Fitting a nanobody to an AsnC/Lrp ligand-binding domain

A site that combines a charged helix with an exposed strand poses a chemical problem. Its charges and backbone groups are already well served by water, so a binder must replace whatever it displaces with partners at the right distance and angle. The site here belonged to a transcription regulator AsnC/Lrp ligand binding domain-containing protein, and the binder was a nanobody of 120 residues. All structures and changes in binding were computed, and none came from experiment.

The target sequence: MAQAYVLLKVTPGYERNIVKELKDLPEVEDINELYGEWDIITKASVERIEDLDALLSEKMRKIEGVTLTSTMIVAEYKY

The starting nanobody: QVQLQESGGGLVQAGGSLRLSCAASGSISILTRIDWDRQAPGKQRELVATITSGGTTNYADSVKGRFTISRDNAKNTVYLQMNSLKPEDTAVYYCNADEELARYQYYPYWGQGTQVTVSS

Predicted complex (target, then binder):
């Protein structure tokens, strides 16, 4: 299992639709709109790291109005 | 920065072939993946074919064996060879791509689309 936080920049006016489409993704656990340089942060969980790449490239980045994504993979720090 | 321009669409009889081109204004070597998607009237957009920077290809089941995605780095162009065309392949075909700007930071690009119409 892998978890990641994804930051999104979006075209102004598309926020509500993007949040709605993100909520429909089964991998997405949480969504927050933000003030500042980034517009949305979401948390996603997938079984394998390869599934994360597919979620981003085939689904998240293809939502109308998404202009940039930045992914922060949750580190396993039990070492 | 990259701009994507599709070409090669048109009207073709069932069983025929077309080759779509997606020309990039910059080097396609900076794009981590390039996709062809399509959207028929009244239907959701679907992924048709993918080619990665490493040359890995993938296809939707509905087009496997009939469509081939390829790239020509010297021409900064990605092609979709469409053979054995069927009326259900009628759609607007979109070229789109991702650029990695920084580690784990991706910027999507989209072309304007090209119409493919397959007559029976």
């Amino acid at each position: 299992m892998a978890q990641a936080y994804v930051l999104l920049k979006v075209t102004p006016g598309y926020e509500r639709n993007i949040v709605k489409e993100l909520k429909d993704l089964p991998e997405v656990e949480d969504i927050n709109e933000l003030y500042g340089e980034w517009d949305i942060i979401t948390k996603a969980s997938v079984e394998r790291i390869e599934d994360l790449d597919a979620l981003l490239s085939e689904k998240m980045r293809k939502i109308e109005g998404v202009t940039l994504t930045s992914t922060m993979i949750v580190a396993e720090y039990k070492y | 920065q990259v701009q994507l321009q599709e070409s090669g669409g048109g009207l073709v009889q069932a069983g025929g072939s077309l080759r779509l081109s997606c020309a990039a204004s910059g080097s396609i070597s900076i794009l981590t993946r390039i996709d062809w998607d399509r959207q028929a009237p009244g239907k959701q957009r679907e992924l048709v074919a993918t080619i990665t920077s490493g040359g890995t290809t993938n296809y939707a089941d509905s087009v496997k064996g009939r469509f081939t995605i390829s790239r020509d780095n010297a021409k900064n162009t990605v092609y979709l060879q469409m053979n054995s065309l069927k009326p259900e392949d009628t759609a607007v075909y979109y070229c789109n791509a991702d650029e990695e700007l920084a580690r784990y930071q991706y910027y999507p690009y989209w072309g304007q689309g090209t119409q493919v119409t397959v007559s029976s």

Numbering runs sequentially along each chain, without an antibody scheme. At the outset, the nanobody's Asp35 and Asp37 formed salt bridges with target Lys62, and its Asp98 formed one with target Arg61. Its third binding loop, CDR3, lay along the target strand from Thr67 to Thr71. Each step mutated the best design so far, the parent, and was judged against it.

The first step put serine in place of Tyr104 and alanine in place of Tyr106, both in CDR3. Tyr104 had rested on target Thr71 and Ile73, and Tyr106 on Arg61, while their backbones hydrogen-bonded to those of Thr71 and Thr69, respectively. The pair was predicted to be severely damaging. No reliable bound structure emerged. Losing both rings probably removed much buried surface, though their shares could not be separated.

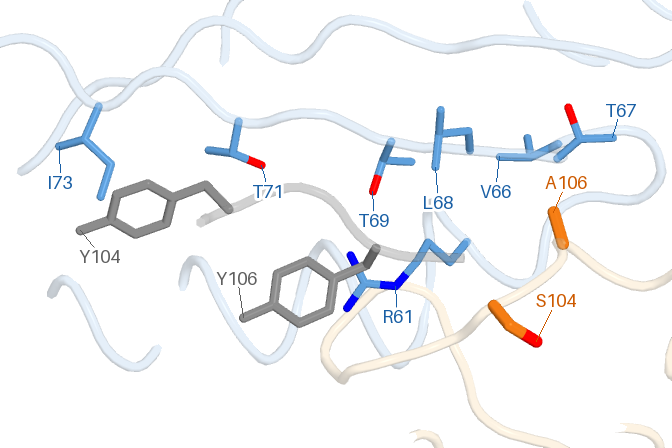
Serine at 104 and alanine at 106, overlaid on the parent's pose near target Arg61, Thr69, Thr71 and Ile73, with old side chains gray, new ones orange and target residues blue. Throughout, dashed lines are the polar contacts of just the one model drawn; the text follows the consensus of the predictions, so the two can differ.

Next came tyrosine in place of Arg33, a CDR1 residue that touched and hydrogen-bonded to target Ser57, together with aspartate in place of Tyr104. This variant ranked far lower, and its position on the target was uncertain. A charge may have been ill suited to the surface of Thr71 and Ile73, but the mutation at 33 could also have been responsible.

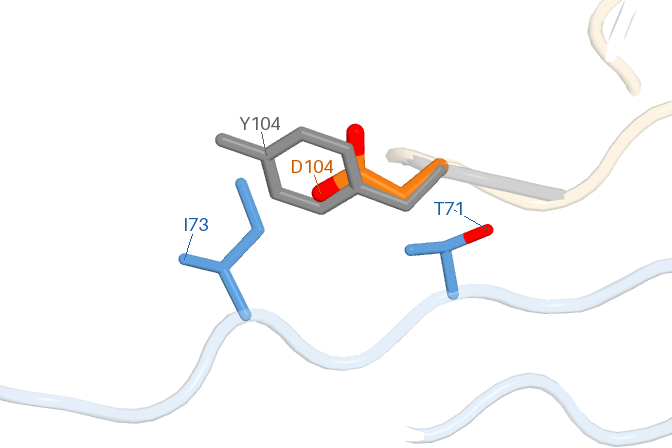
Aspartate in place of Tyr104, beside target Thr71 and Ile73.

The third step combined glutamate in place of Asp98, the CDR3 partner of target Arg61, with leucine in place of Tyr104. Predicted binding was essentially unchanged, and the parent stayed. Glu98 kept the salt bridge and leaned on Ser57, while Leu104 held on to Thr71 but lost Ile73. The nanobody's Arg33 also paired with target Glu58. Both mutations preserved charge or hydrophobic bulk, which may explain the even result.

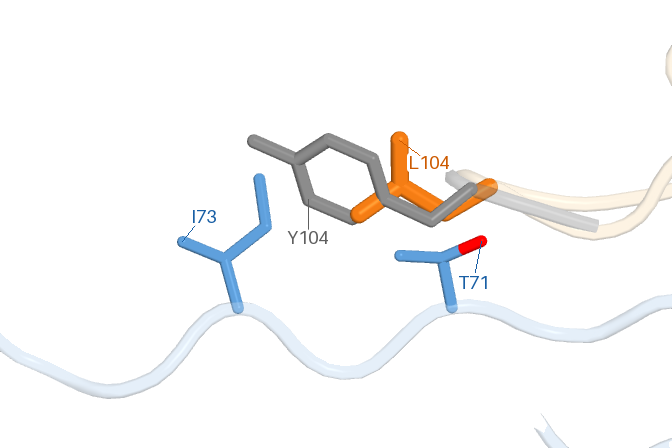
Leucine in place of Tyr104, beside target Thr71 and Ile73.

Then came arginine in place of Tyr106, whose ring lay against target Arg61. This single mutation was predicted to weaken binding drastically, and the complex could not be modelled with confidence. Trading an aromatic ring for a positive charge beside another arginine plausibly turned a favorable contact into repulsion.

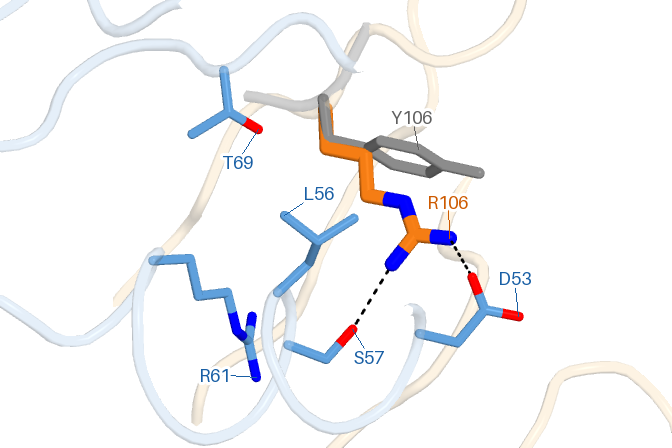
Arginine in place of Tyr106, with target Asp53, Leu56, Ser57, Arg61 and Thr69.

The fifth step put leucine in place of Pro108, a CDR3 residue touching target Arg61 and Thr67. It was predicted to be advantageous, and the variant became the parent. Leu108 kept those contacts, reached Val66 and made a backbone hydrogen bond with Thr67. Proline has no amide hydrogen to donate, so replacing it probably let the strand pairing extend.

The surrounding interface shifted too. The nanobody's Arg45 gained a salt bridge to target Glu64, Asn96 a hydrogen bond to Lys62, and Trp110 a contact with Ile63. Meanwhile, Arg33 left Ser57 and Leu47 left Glu58.

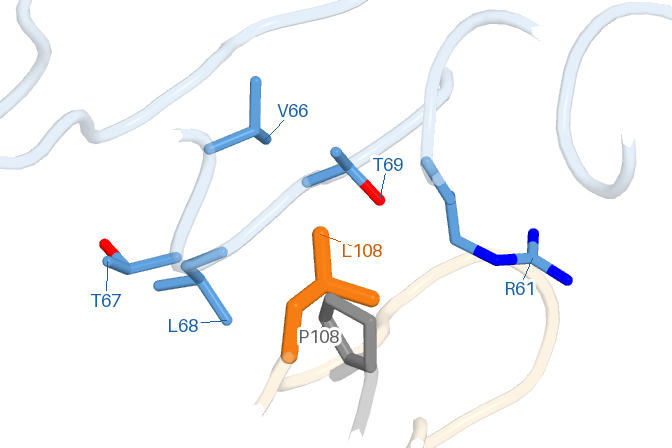
Leucine in place of Pro108, with target Arg61 and Val66 through Thr69.

The following step tried glutamine in place of Tyr106, still the neighbor of target Arg61. It ranked lower and was dropped. Gln106 kept the backbone bond to Thr69, lay against Arg61 and even hydrogen-bonded to it, but the salt bridge from the nanobody's Asp98 disappeared. A flat ring may have held the arginine in position better than a flexible amide could.

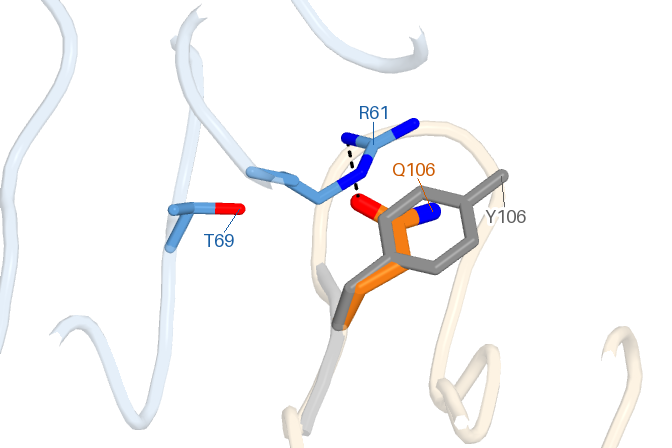
Glutamine in place of Tyr106, beside target Arg61 and Thr69.

Step seven put proline in place of Asn96, which hydrogen-bonded to target Lys62 from the base of CDR3. The mutation was predicted to be highly damaging. Pro96 only grazed the lysine, and the bridge between the nanobody's Arg45 and target Glu64 was lost. Proline offered the lysine no polar side chain and may also have distorted the loop's base.

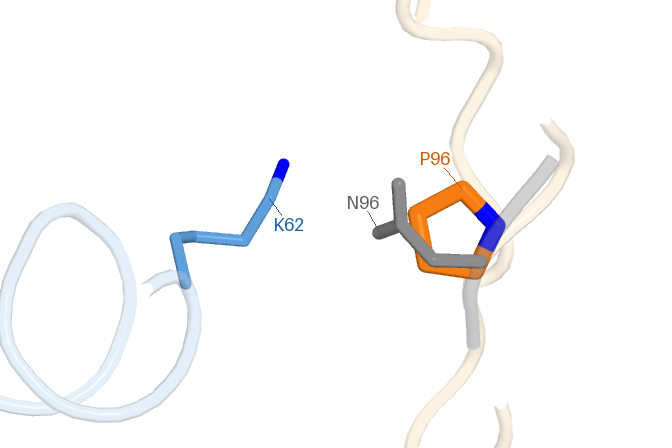
Proline in place of Asn96, beside target Lys62.

Proline in place of Leu101, a CDR3 residue now only brushing target Leu68, came with tryptophan in place of Tyr106, against Arg61. Together they ranked far below the parent and yielded no dependable binding geometry. The larger ring may have been crowded, or the proline may have bent the loop, and the result could not distinguish these explanations.

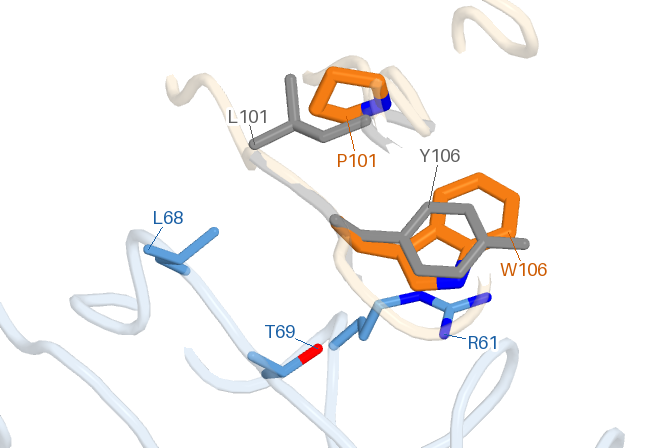
Tryptophan at 106 and proline at 101, with target Arg61, Leu68 and Thr69.

The ninth step put leucine in place of Gln105 and alanine in place of Tyr107. Within CDR3, the glutamine had skimmed target Leu68, Thr69 and Ser70, and the tyrosine had rested on Leu68. The pair was predicted to strengthen binding, and both mutations were carried forward. Leu105 now settled on Leu68 and Ser70, while Ala107 made only faint contact with Thr67 and Leu68. Shifting bulk from 107 to 105 may have eased the fit against the strand, but neither mutation was tested alone.

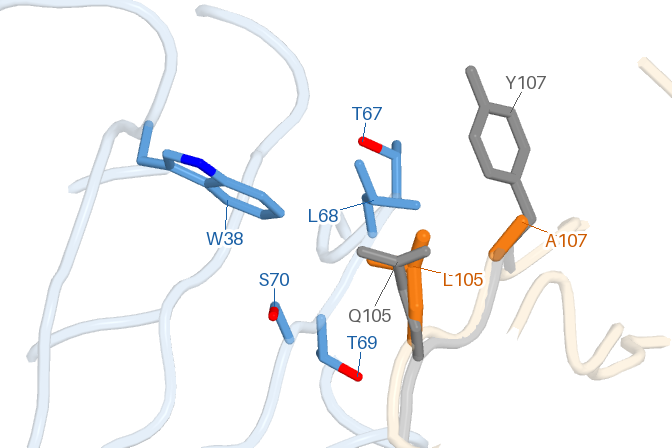
Leucine at 105 and alanine at 107, with target Trp38 and Thr67 through Ser70.

The next variant carried glutamate in place of Leu105, which covered target Leu68 and Ser70, and phenylalanine in place of Tyr106, against Arg61. These were predicted to be tolerated, without displacing the parent. Glu105 made little contact with the strand, whereas Phe106 reproduced the tyrosine's contacts with Arg61 and Thr69. Unless opposing effects cancelled, neither the hydroxyl at 106 nor the leucine packing at 105 was essential.

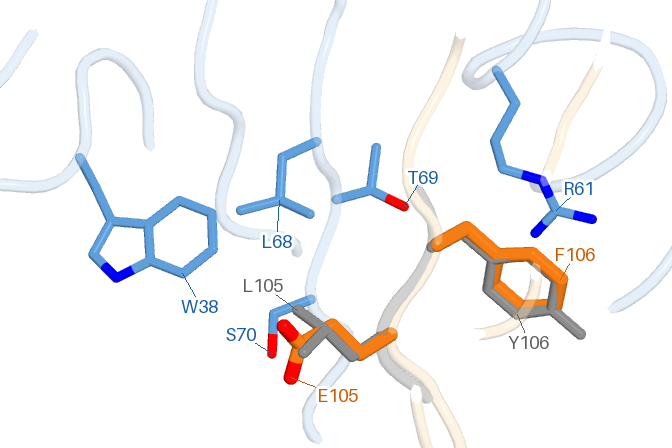
Phenylalanine at 106 and glutamate at 105, with target Trp38, Arg61 and Leu68 through Ser70.

Step eleven introduced glutamate in place of Asp98, the salt-bridge partner of target Arg61, this time alone. It ranked higher and became the parent. Glu98 made the same bridge, so the contacts did not explain the gain, although its extra methylene may have allowed a more relaxed geometry. The earlier, neutral result had involved a different parent and an accompanying mutation.

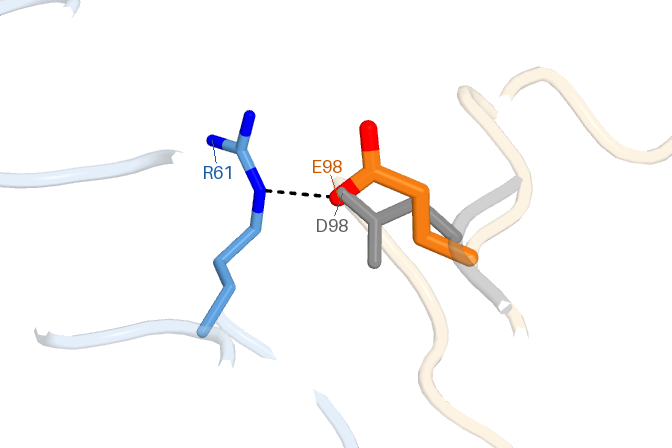
Glutamate in place of Asp98, beside target Arg61.

Then came phenylalanine in place of Tyr104, over target Thr71 and Ile73. The variant ranked about level with the parent, which was retained. Phe104 preserved the packing and the backbone bond to Thr71, suggesting that the hydroxyl contributed little.

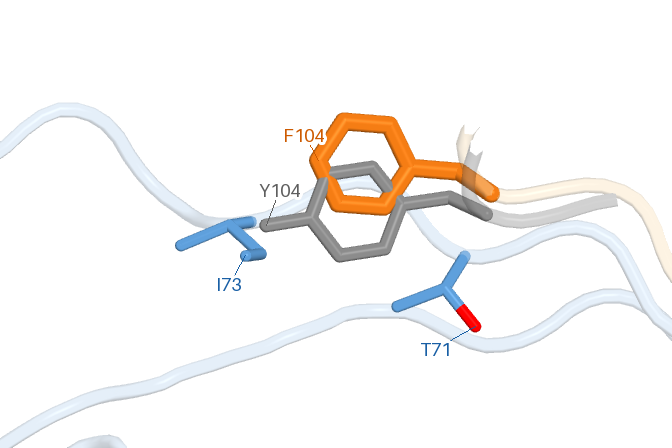
Phenylalanine in place of Tyr104, beside target Thr71 and Ile73.

Another step put threonine in place of Leu105, on target Leu68 and Ser70, and isoleucine in place of Leu108, on Arg61, Val66 and Thr67. The pair was predicted to be neutral and was not adopted. Thr105 exchanged packing for a hydrogen bond to Ser70. Ile108 kept the leucine's contacts, including the backbone bond, and added Leu68. Both positions seemed to allow some latitude, though compensation was possible.

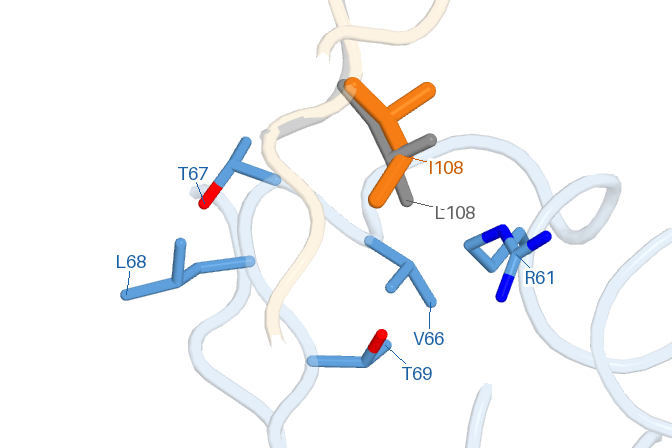
Isoleucine in place of Leu108, with target Arg61 and Val66 through Thr69.

Arginine in place of Glu100 reversed the charge of a CDR3 residue with no lasting target contact. Predicted binding hardly moved, and the parent stood. Arg100 found no steady partner either, so this position probably faced solvent.

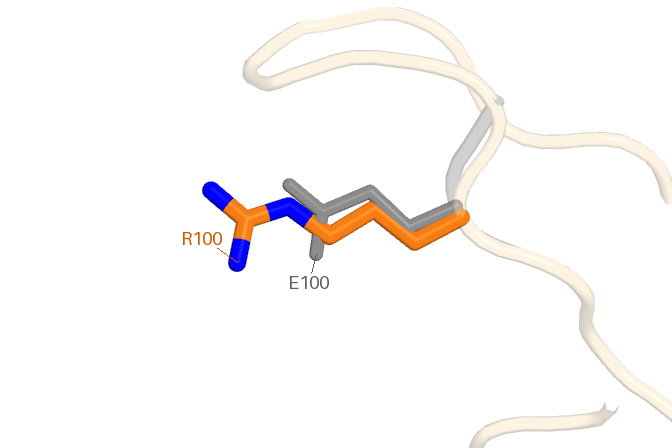
Arginine in place of Glu100, with no target residue near enough to draw.

Threonine in place of Asn96 altered the side chain that hydrogen-bonded to target Lys62. It was predicted to be tolerated, with no gain to carry forward. Thr96 also bonded to the lysine, suggesting that a small polar residue could do this job where proline could not.

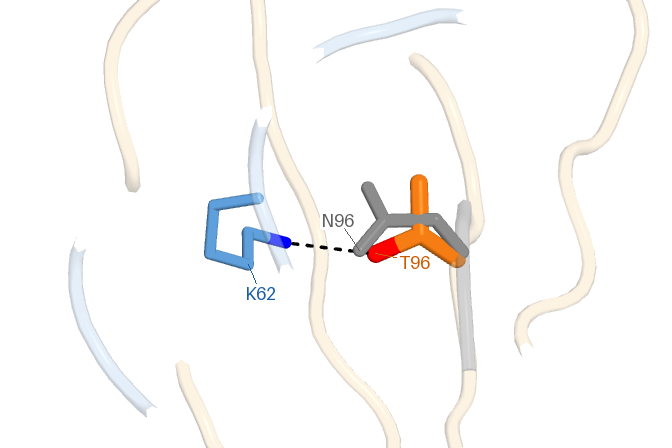
Threonine in place of Asn96, beside target Lys62.

Step sixteen tried leucine in place of Tyr104, on target Thr71 and Ile73, now without a second mutation. It ranked about the same, leaving the parent in place. Leu104 touched both residues and kept the backbone bond to Thr71, so hydrophobic bulk apparently sufficed without a ring.

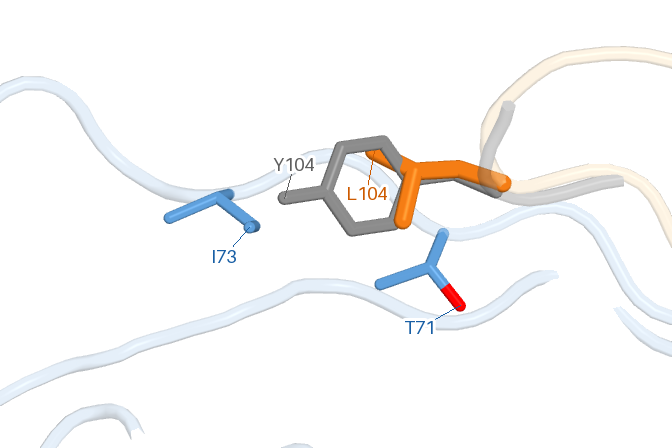
Leucine in place of Tyr104, with target Thr71 and Ile73.

The best design overall was therefore the one from step eleven, carrying Glu98, Leu105, Ala107 and Leu108. It ranked far higher than the starting nanobody, and its interface was predicted with confidence.

Its sequence: QVQLQESGGGLVQAGGSLRLSCAASGSISILTRIDWDRQAPGKQRELVATITSGGTTNYADSVKGRFTISRDNAKNTVYLQMNSLKPEDTAVYYCNAEEELARYLYALYWGQGTQVTVSS

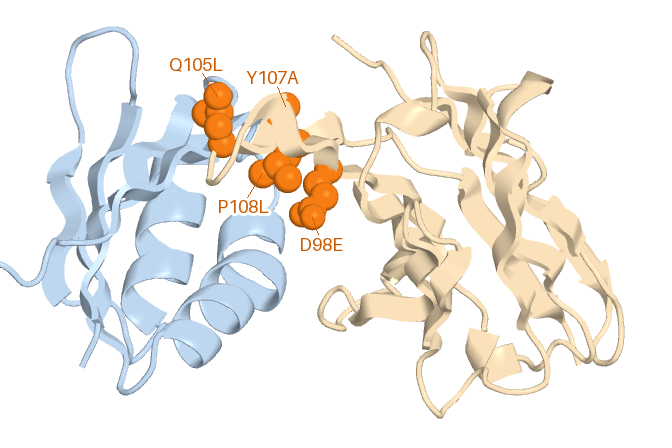
The whole final complex, with the target pale blue, the nanobody pale orange and side chains that differ from the start as orange spheres.

The predictions favored a binder whose CDR3 paired with the target strand, backbone to backbone, through positions 104, 106 and 108 against Thr71, Thr69 and Thr67. The preferred side chains were tyrosine, phenylalanine or leucine at 104, tyrosine or phenylalanine at 106, and leucine or isoleucine at 108. Positions 105 and 100 appeared permissive, and 107 needed no large side chain when 105 was leucine.

They also favored acidic and polar partners for the target's positive charges: glutamate at 98 for Arg61, and asparagine or threonine at 96 for Lys62. Asp35 and Asp37 bridged to that lysine as well, while the framework's Arg45 met target Glu64 and Trp110 covered Lys62 through Glu64, though none of these was varied. The predictions argued against proline at 96 or 108 and against arginine or glutamine at 106. Serine or aspartate at 104, alanine or tryptophan at 106, tyrosine at 33 and proline at 101 were suspect too, but appeared only in paired mutations.